# Tuning a minibinder against a DUF4314 protein

The target is a DUF4314 domain-containing protein from Bacillaceae.

Target sequence: MTLTEAEQPTSHTVVNKKIIENIQRLYKKGLQVELLNINDKSINIPVGTKAEVVGTDDQGRIFVKLPTNRIISLHFGQDQFKLGG

Starting minibinder: LSEAEYLRREAAEVLRLALALARLSLSLREQMIVRRIVRRLARRYRRAKSNKERRRATQAAIDFWDELSDYVYDLIQRMKAEKEAAAGGGAHH

Structure prediction before any mutation:
Amino acid sequence: MTLTEAEQPTSHTVVNKKIIENIQRLYKKGLQVELLNINDKSINIPVGTKAEVVGTDDQGRIFVKLPTNRIISLHFGQDQFKLGG
Amino acid sequence: LSEAEYLRREAAEVLRLALALARLSLSLREQMIVRRIVRRLARRYRRAKSNKERRRATQAAIDFWDELSDYVYDLIQRMKAEKEAAAGGGAHH
Repeated sequence: MTLTEAEQPTSHTVVNKKIIENIQRLYKKGLQVELLNINDKSINIPVGTKAEVVGTDDQGRIFVKLPTNRIISLHFGQDQFKLGG
Repeated sequence: LSEAEYLRREAAEVLRLALALARLSLSLREQMIVRRIVRRLARRYRRAKSNKERRRATQAAIDFWDELSDYVYDLIQRMKAEKEAAAGGGAHH
């Protein structure tokens, strides 16, 4: 296993319970994020759209509210977003 | 699926997520530090010659994820405190 292998994106994530718990702790309601690249092509939002975390679930999905009040889910490790707001 | 292959996939995924967390949250200098640690952890796994050693290397990757997550948690709390101070400062004299 190499650094290059660890840097490759995947279409799915092996979900570890400890990873889920840490994601849930990091992405609490009210946290501001900036959306960069969302893997779900049906979600057509501009790069840099600000969103607010509204919660997480027991599978580590992160739910955010867009400026349009639409709620979408983010998948950690697949969707690109960053802290900011 | 062999135990070795399962362990390899788990270690690779955990390290990939650590790199992702660093990209999402940290300065470029800190990202370089994380990449160096991930490279070392990946090498430790690659050099393992038994499933016992592979389990230990995979656990080390998980432990690093937990430490990195704690660091990012503290960063988020500091950012939140700074934002709250700025909001309170807007109401000050």

Every structure and binding outcome here is a computational prediction, not an assay result.

## Asp70Arg and Ile76Leu

With arginine in place of Asp70 and leucine in place of Ile76, predicted affinity falls sharply, and no reliable bound structure emerges. Asp70 had formed a salt bridge with the target's Arg25, while Ile76 sat against its Leu26, Leu31 and Leu83. Repulsion between arginines is a plausible cause, though the leucine may share the blame.

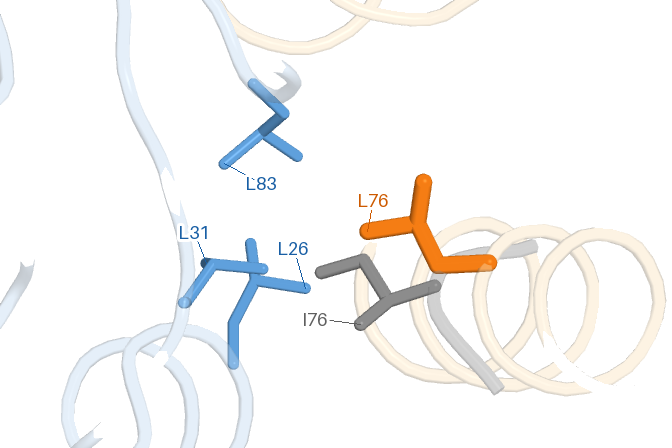
Ile76Leu near target Leu26, Leu31 and Leu83, with the old side chain gray, the new one orange and target residues blue. Dashes in these pictures mark polar contacts in a single prediction; a bond that most other predictions lack is treated as absent in the text.

## Arg16Pro and Arg46Thr

Proline in place of Arg16, with threonine in place of Arg46, leaves predicted affinity about level. Proline keeps contact with the target's Ala6 but loses the hydrogen bond to its Gly77 backbone, while threonine still bonds to its Met1 backbone. New bonds from binder Glu13 to the backbone of target Val15 and Asn16 may compensate.

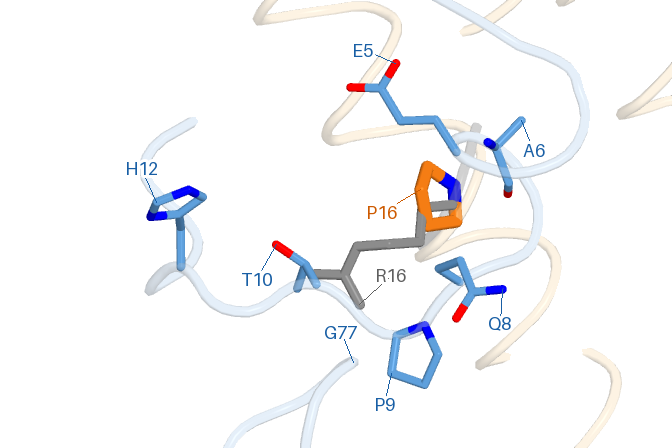
Arg16Pro with target residues including Ala6 and Gly77.

## Arg16Leu and Trp65Phe

A mutant with leucine in place of Arg16 and phenylalanine in place of Trp65 roughly ties in the prediction. Leucine gives up arginine's hold on the target's Ala6 and Gly77. Phenylalanine, on the third helix, meets target Ile19, Asn22 and Phe76, as tryptophan did.

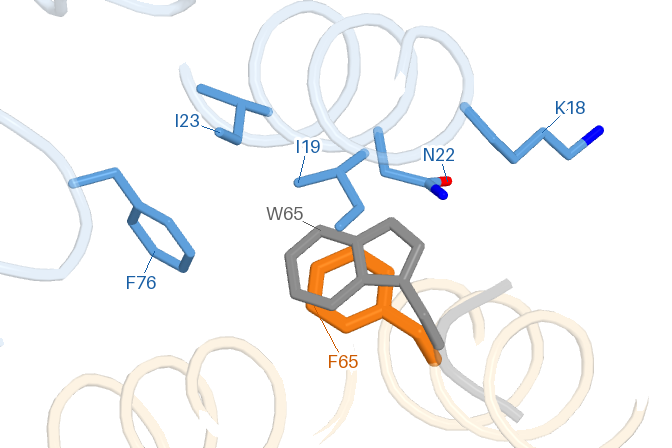
Trp65Phe beside target Ile19, Asn22 and Phe76.

## Glu13Tyr and Arg35Gln

Tyrosine in place of Glu13, plus glutamine in place of Arg35, is expected to make a weaker binder. Tyrosine finds the target's His12, Val15 and Ile19, but neutral glutamine loses the salt bridge to its Glu7. The binder shifts, and its Arg8, Glu10 and Arg16 also lose polar links, which together may outweigh the new packing.

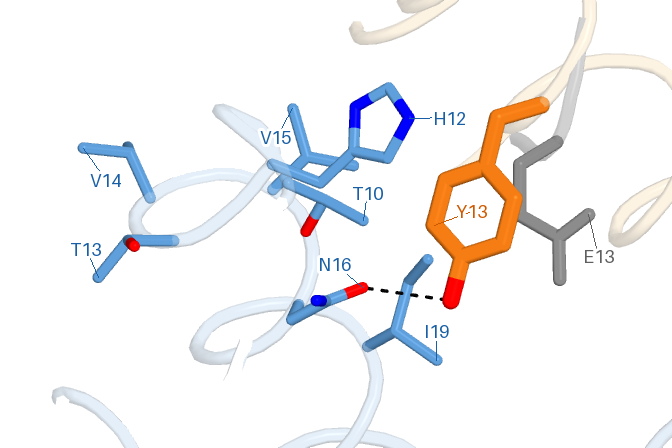
Glu13Tyr near target His12, Val15 and Ile19.

## Leu21Ile

Isoleucine in place of Leu21 comes out far behind in the prediction, with no dependable docking position. Leucine reaches from the first helix to the target's Leu26 and Phe76. Isoleucine is similarly hydrophobic but branches closer to the backbone, so this spot appears to demand a particular shape.

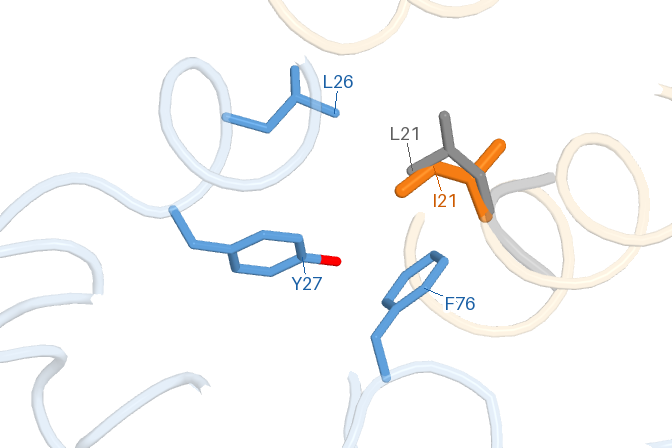
Leu21Ile with target Leu26, Tyr27 and Phe76.

## Trp65Phe

With phenylalanine in place of Trp65 on its own, predicted affinity rises, and this mutant becomes the parent sequence. The smaller ring keeps the target's Ile19, Asn22 and Phe76 as partners and may let the helix settle closer, since binder Ile62 now reaches target Lys18. In the earlier pairing, Leu16 probably cancelled this benefit.

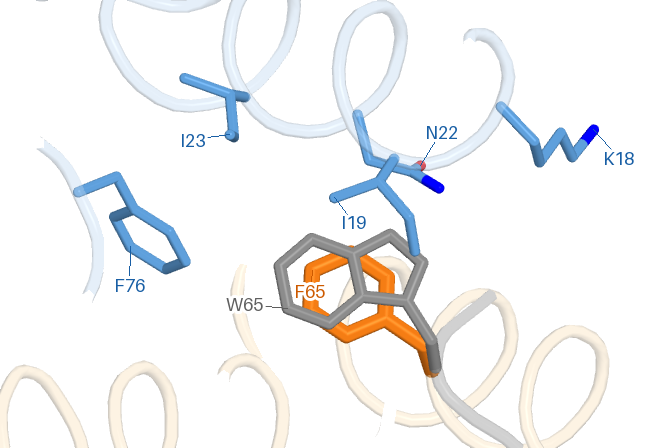
Trp65Phe among target Lys18, Ile19, Asn22 and Phe76.

## Ser25Thr and Tyr45Phe

Threonine in place of Ser25 and phenylalanine in place of Tyr45 come out ahead in the prediction, and both join the parent sequence. Serine only grazed the target's Tyr27 and Leu83, whereas threonine, with its extra methyl group, rests against Leu83. Binder Leu24 also gains target Gln80. Either ring at position 45 merely skims target Met1, so threonine offers the more visible explanation, though it is not tested alone.

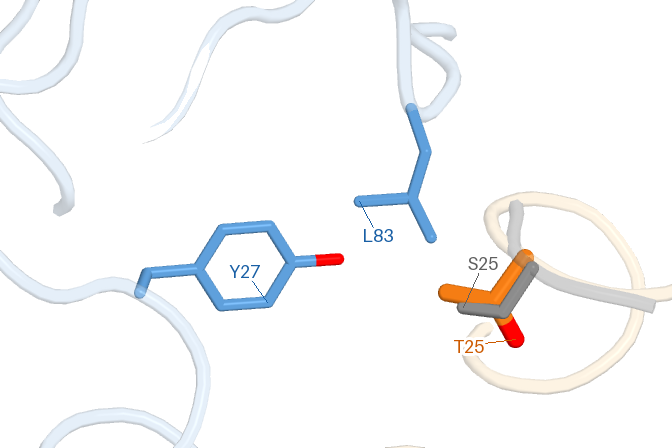
Ser25Thr next to target Tyr27 and Leu83.

## Arg16His and Leu21Met

Histidine in place of Arg16, combined with methionine in place of Leu21, is expected to be a much weaker binder. The contacts do not show why: histidine bonds to the backbone of target Ala6, Glu7 and Gly77, and methionine retains target Leu26 and Phe76. Given the isoleucine result, position 21 is the likelier suspect.

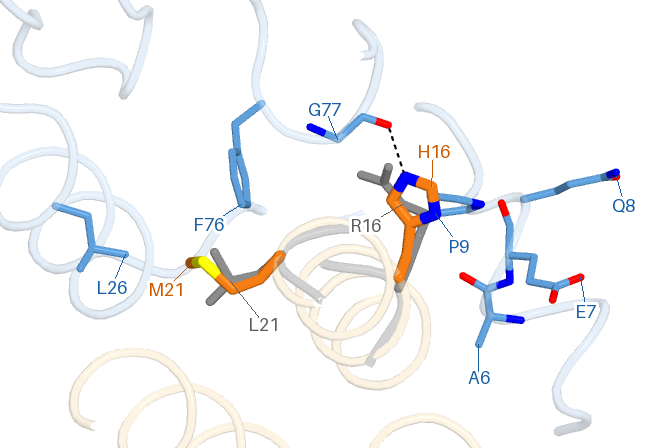
Arg16His and Leu21Met with target residues including Ala6, Glu7, Leu26, Phe76 and Gly77.

## Ala42Leu

Leucine in place of Ala42 makes little difference to predicted affinity. Alanine, on the second helix, brushes the target's Met1, and leucine extends that light touch to Thr2 and Leu3 without packing firmly. Binder Arg16 loses its bond to target Gly77.

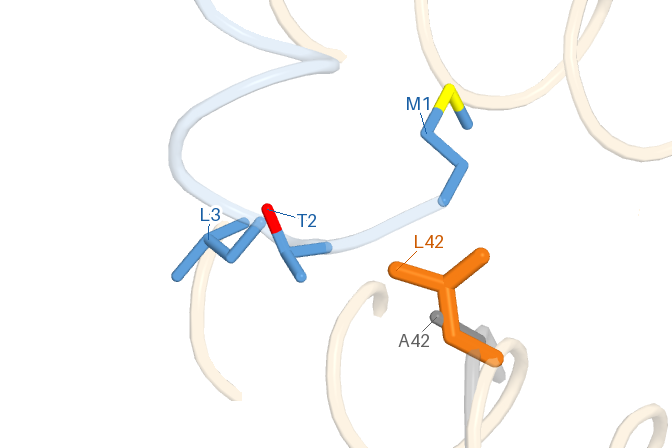
Ala42Leu beside target Met1, Thr2 and Leu3.

## Ala42Glu

Predicted affinity also holds steady with glutamate in place of Ala42. The binder shifts, and the charged side chain finds no lasting partner, suggesting that the light contact with target Met1 is worth little.

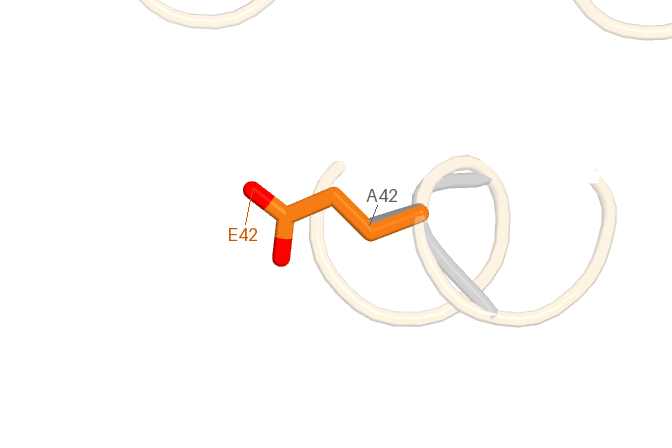
Ala42Glu, with the old binder laid onto the new pose and no target residue near enough to draw.

## Ala12Ser and Thr25Ile

With serine in place of Ala12 and isoleucine in place of Thr25, predicted affinity falls steeply. The positions keep their respective partners, target Met1 and Leu83, but nearby packing rearranges. Binder Leu24 trades target Phe76 and Gln80 for Tyr27 and Lys82, and binder Ile76 loses target Leu26. A bulkier residue at position 25 may unsettle this patch, although the serine could contribute.

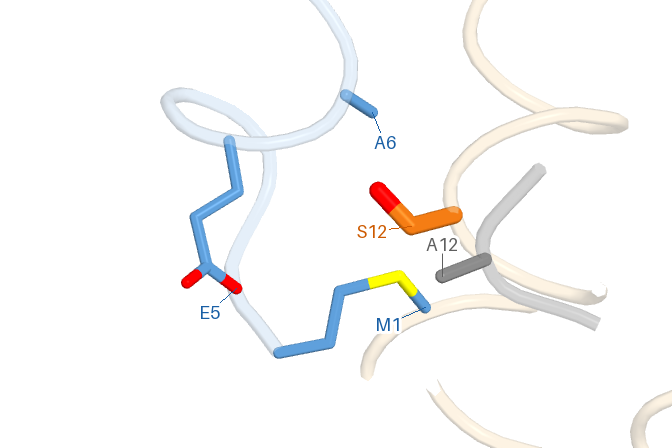
Ala12Ser near target Met1, Glu5 and Ala6.

## Thr25Ala and Arg46Lys

The mutant carrying alanine in place of Thr25 and lysine in place of Arg46 comes out far behind in the prediction. Lysine drops the hydrogen bond to the target's Met1 backbone. Alanine still meets target Leu83, but binder Leu24 rearranges again, while Ile76 and Met79 lose target Leu26 and Leu83, respectively.

Since small alanine and larger isoleucine accompany similar disruption, the hydroxyl shared by serine and threonine may matter more than size. Neither substitution is isolated, so this remains an inference.

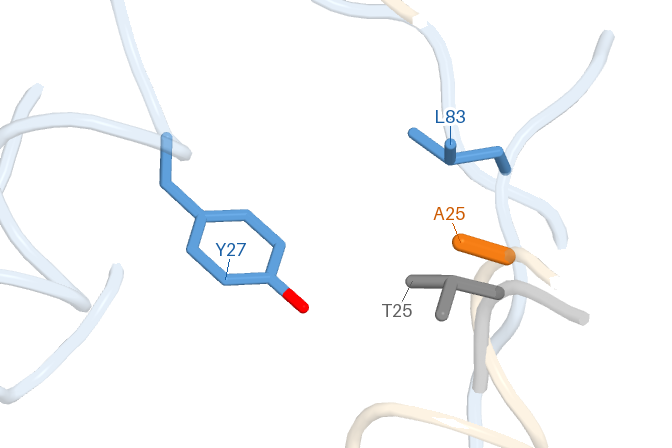
Thr25Ala next to target Tyr27 and Leu83.

## Leu24Asn and Thr58Ile

Asparagine in place of Leu24, together with isoleucine in place of Thr58, is expected to be a stronger binder, and both enter the parent sequence. Asparagine keeps the contact with target Phe81 and the backbone hydrogen bond to target Leu83, while shedding Phe76 and Gln80. Binder Glu10 loses its bond to target Asn16, and position 58 stays out of the interface. These contacts do not explain the gain, which could come from either substitution.

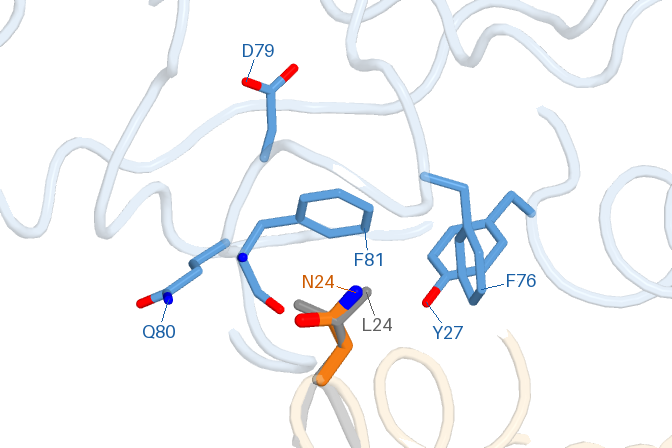
Leu24Asn near target Phe76, Gln80 and Phe81.

## Leu15Val

Valine in place of Leu15 leaves predicted affinity essentially unchanged. The shorter side chain exchanges the target's Met1 for Leu3, so this end of the target seems to accommodate either hydrophobic shape.

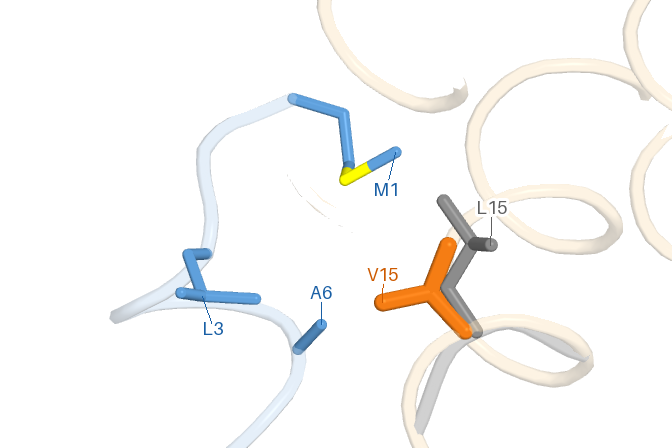
Leu15Val with target Met1, Leu3 and Ala6.

## Ala11Met and Ile76Gly

Predicted affinity falls with methionine in place of Ala11 and glycine in place of Ile76. Methionine, like alanine, only skims the target's Met1. Glycine has no side chain to cover target Leu26, Leu31 and Leu83, and binder Met79 loses Leu83 too. Uncovering this hydrophobic cluster is the probable cost, and glycine may also loosen the helix.

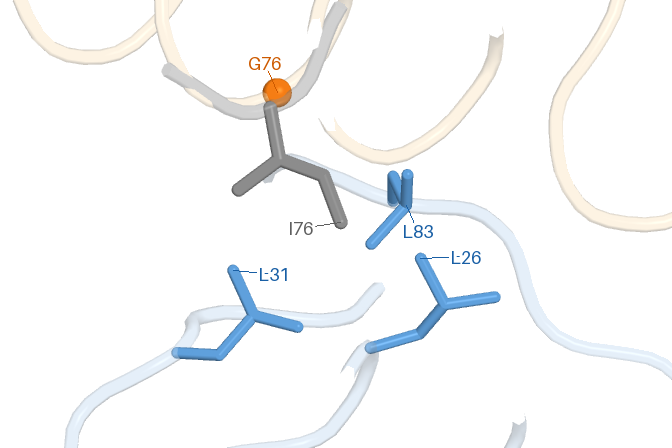
Ile76Gly facing target Leu26, Leu31 and Leu83.

## Leu17Trp

Tryptophan in place of Leu17 comes out about even in the prediction. Leucine contacts the target's Ile19, and the large ring adds Val15, Ile20, Ile23 and Phe76. However, binder Asn24 loses its backbone bond to target Leu83, which may offset the broader packing.

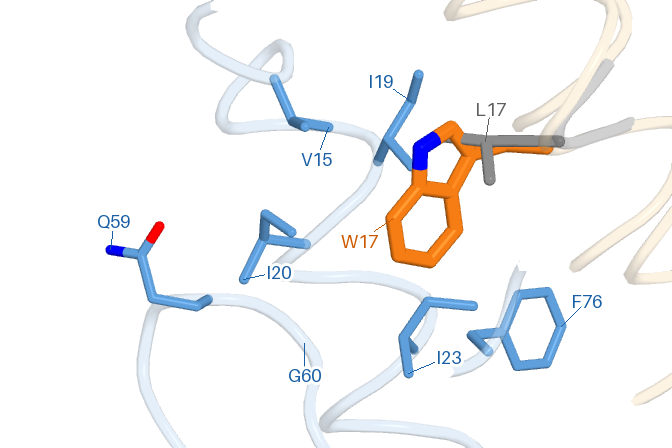
Leu17Trp among target Val15, Ile19, Ile20, Ile23 and Phe76.

## Arg23His and Val72Ser

Histidine in place of Arg23, with serine in place of Val72, is expected to give a weaker binder. Arginine had no stable partner, and histidine just grazes the target's Phe81. Serine remains against target Leu26, but a small polar group is a poorer match for leucine than valine is, which may account for the decline.

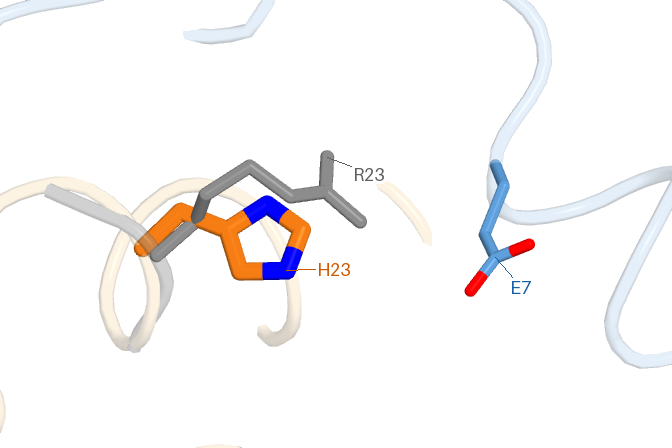
Arg23His with target Glu7.

## Arg23Gln

With glutamine in place of Arg23, predicted affinity hardly moves. Neither side chain engages the target consistently, so the charge seems dispensable. That tolerance points tentatively to Ser72 as the problem in the previous mutant.

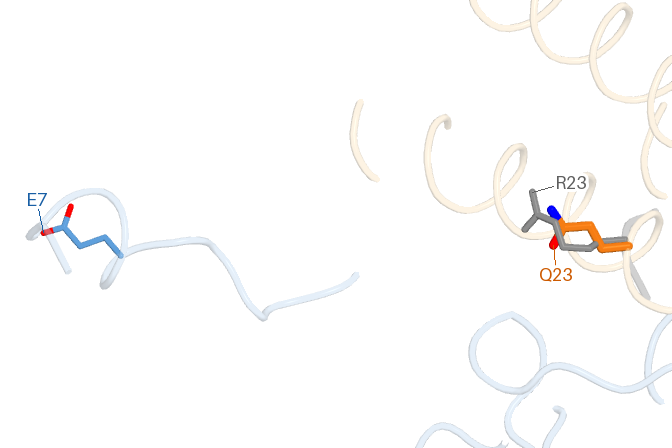
Arg23Gln with target Glu7.

## Ala42Ser and Lys83Glu

Serine in place of Ala42 and glutamate in place of Lys83 finish level with the parent sequence in the prediction. Serine loses contact with the target's Met1. Near the end of the third helix, lysine skimmed target Gln32 and Gly85, and glutamate skims Gly84. Both sites appear too peripheral to matter much.

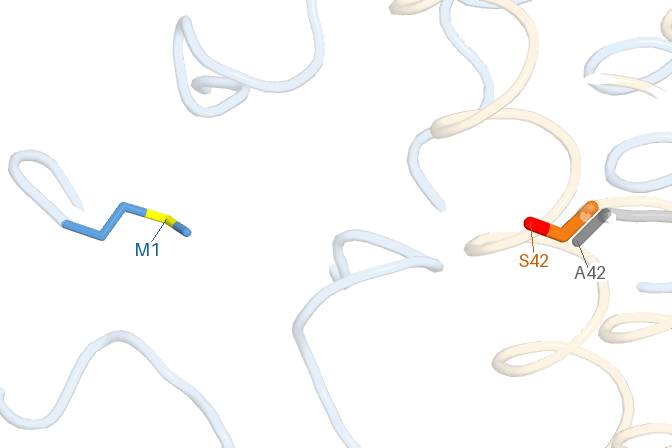
Ala42Ser near target Met1.

## The best design

The best design carries Leu24Asn, Ser25Thr, Tyr45Phe, Thr58Ile and Trp65Phe. It comes out far ahead of the starting minibinder in the prediction, with a confidently modelled interface.

Final sequence: LSEAEYLRREAAEVLRLALALARNTLSLREQMIVRRIVRRLARRFRRAKSNKERRRAIQAAIDFFDELSDYVYDLIQRMKAEKEAAAGGGAHH

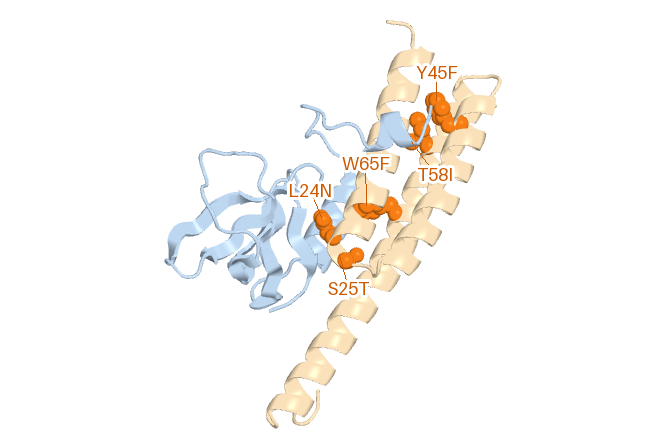
The final complex, with the target pale blue, the binder pale orange and side chains that differ from the start as orange spheres.

## What this target wants

The predictions favor well-fitted hydrophobic side chains from the binder's first and third helices. Leu21 belongs against target Leu26 and Phe76, where even isoleucine fares badly. Val72, Tyr73, Ile76 and Met79 cover the target's Leu26, Leu31 and Leu83 cluster, and mutants with serine at 72 or glycine at 76 fall behind. Beside target Ile19 and Asn22, phenylalanine is preferred to tryptophan at position 65.

Around this core, the favored design keeps Asp70 opposite target Arg25, Arg16 bonded to target Gly77, and the backbone of position 24 bonded to target Leu83. Position 25 appears to want a small hydroxyl-bearing residue, with threonine in the best design.

The predictions argue for caution about positive charge at 70, nonpolar replacements at 25, and sacrificing the Arg35 salt bridge, although that evidence comes from paired substitutions. Positions 15, 17, 23 and 42 offer room to vary, but extra bulk at 17 or 42 brings no predicted gain in affinity.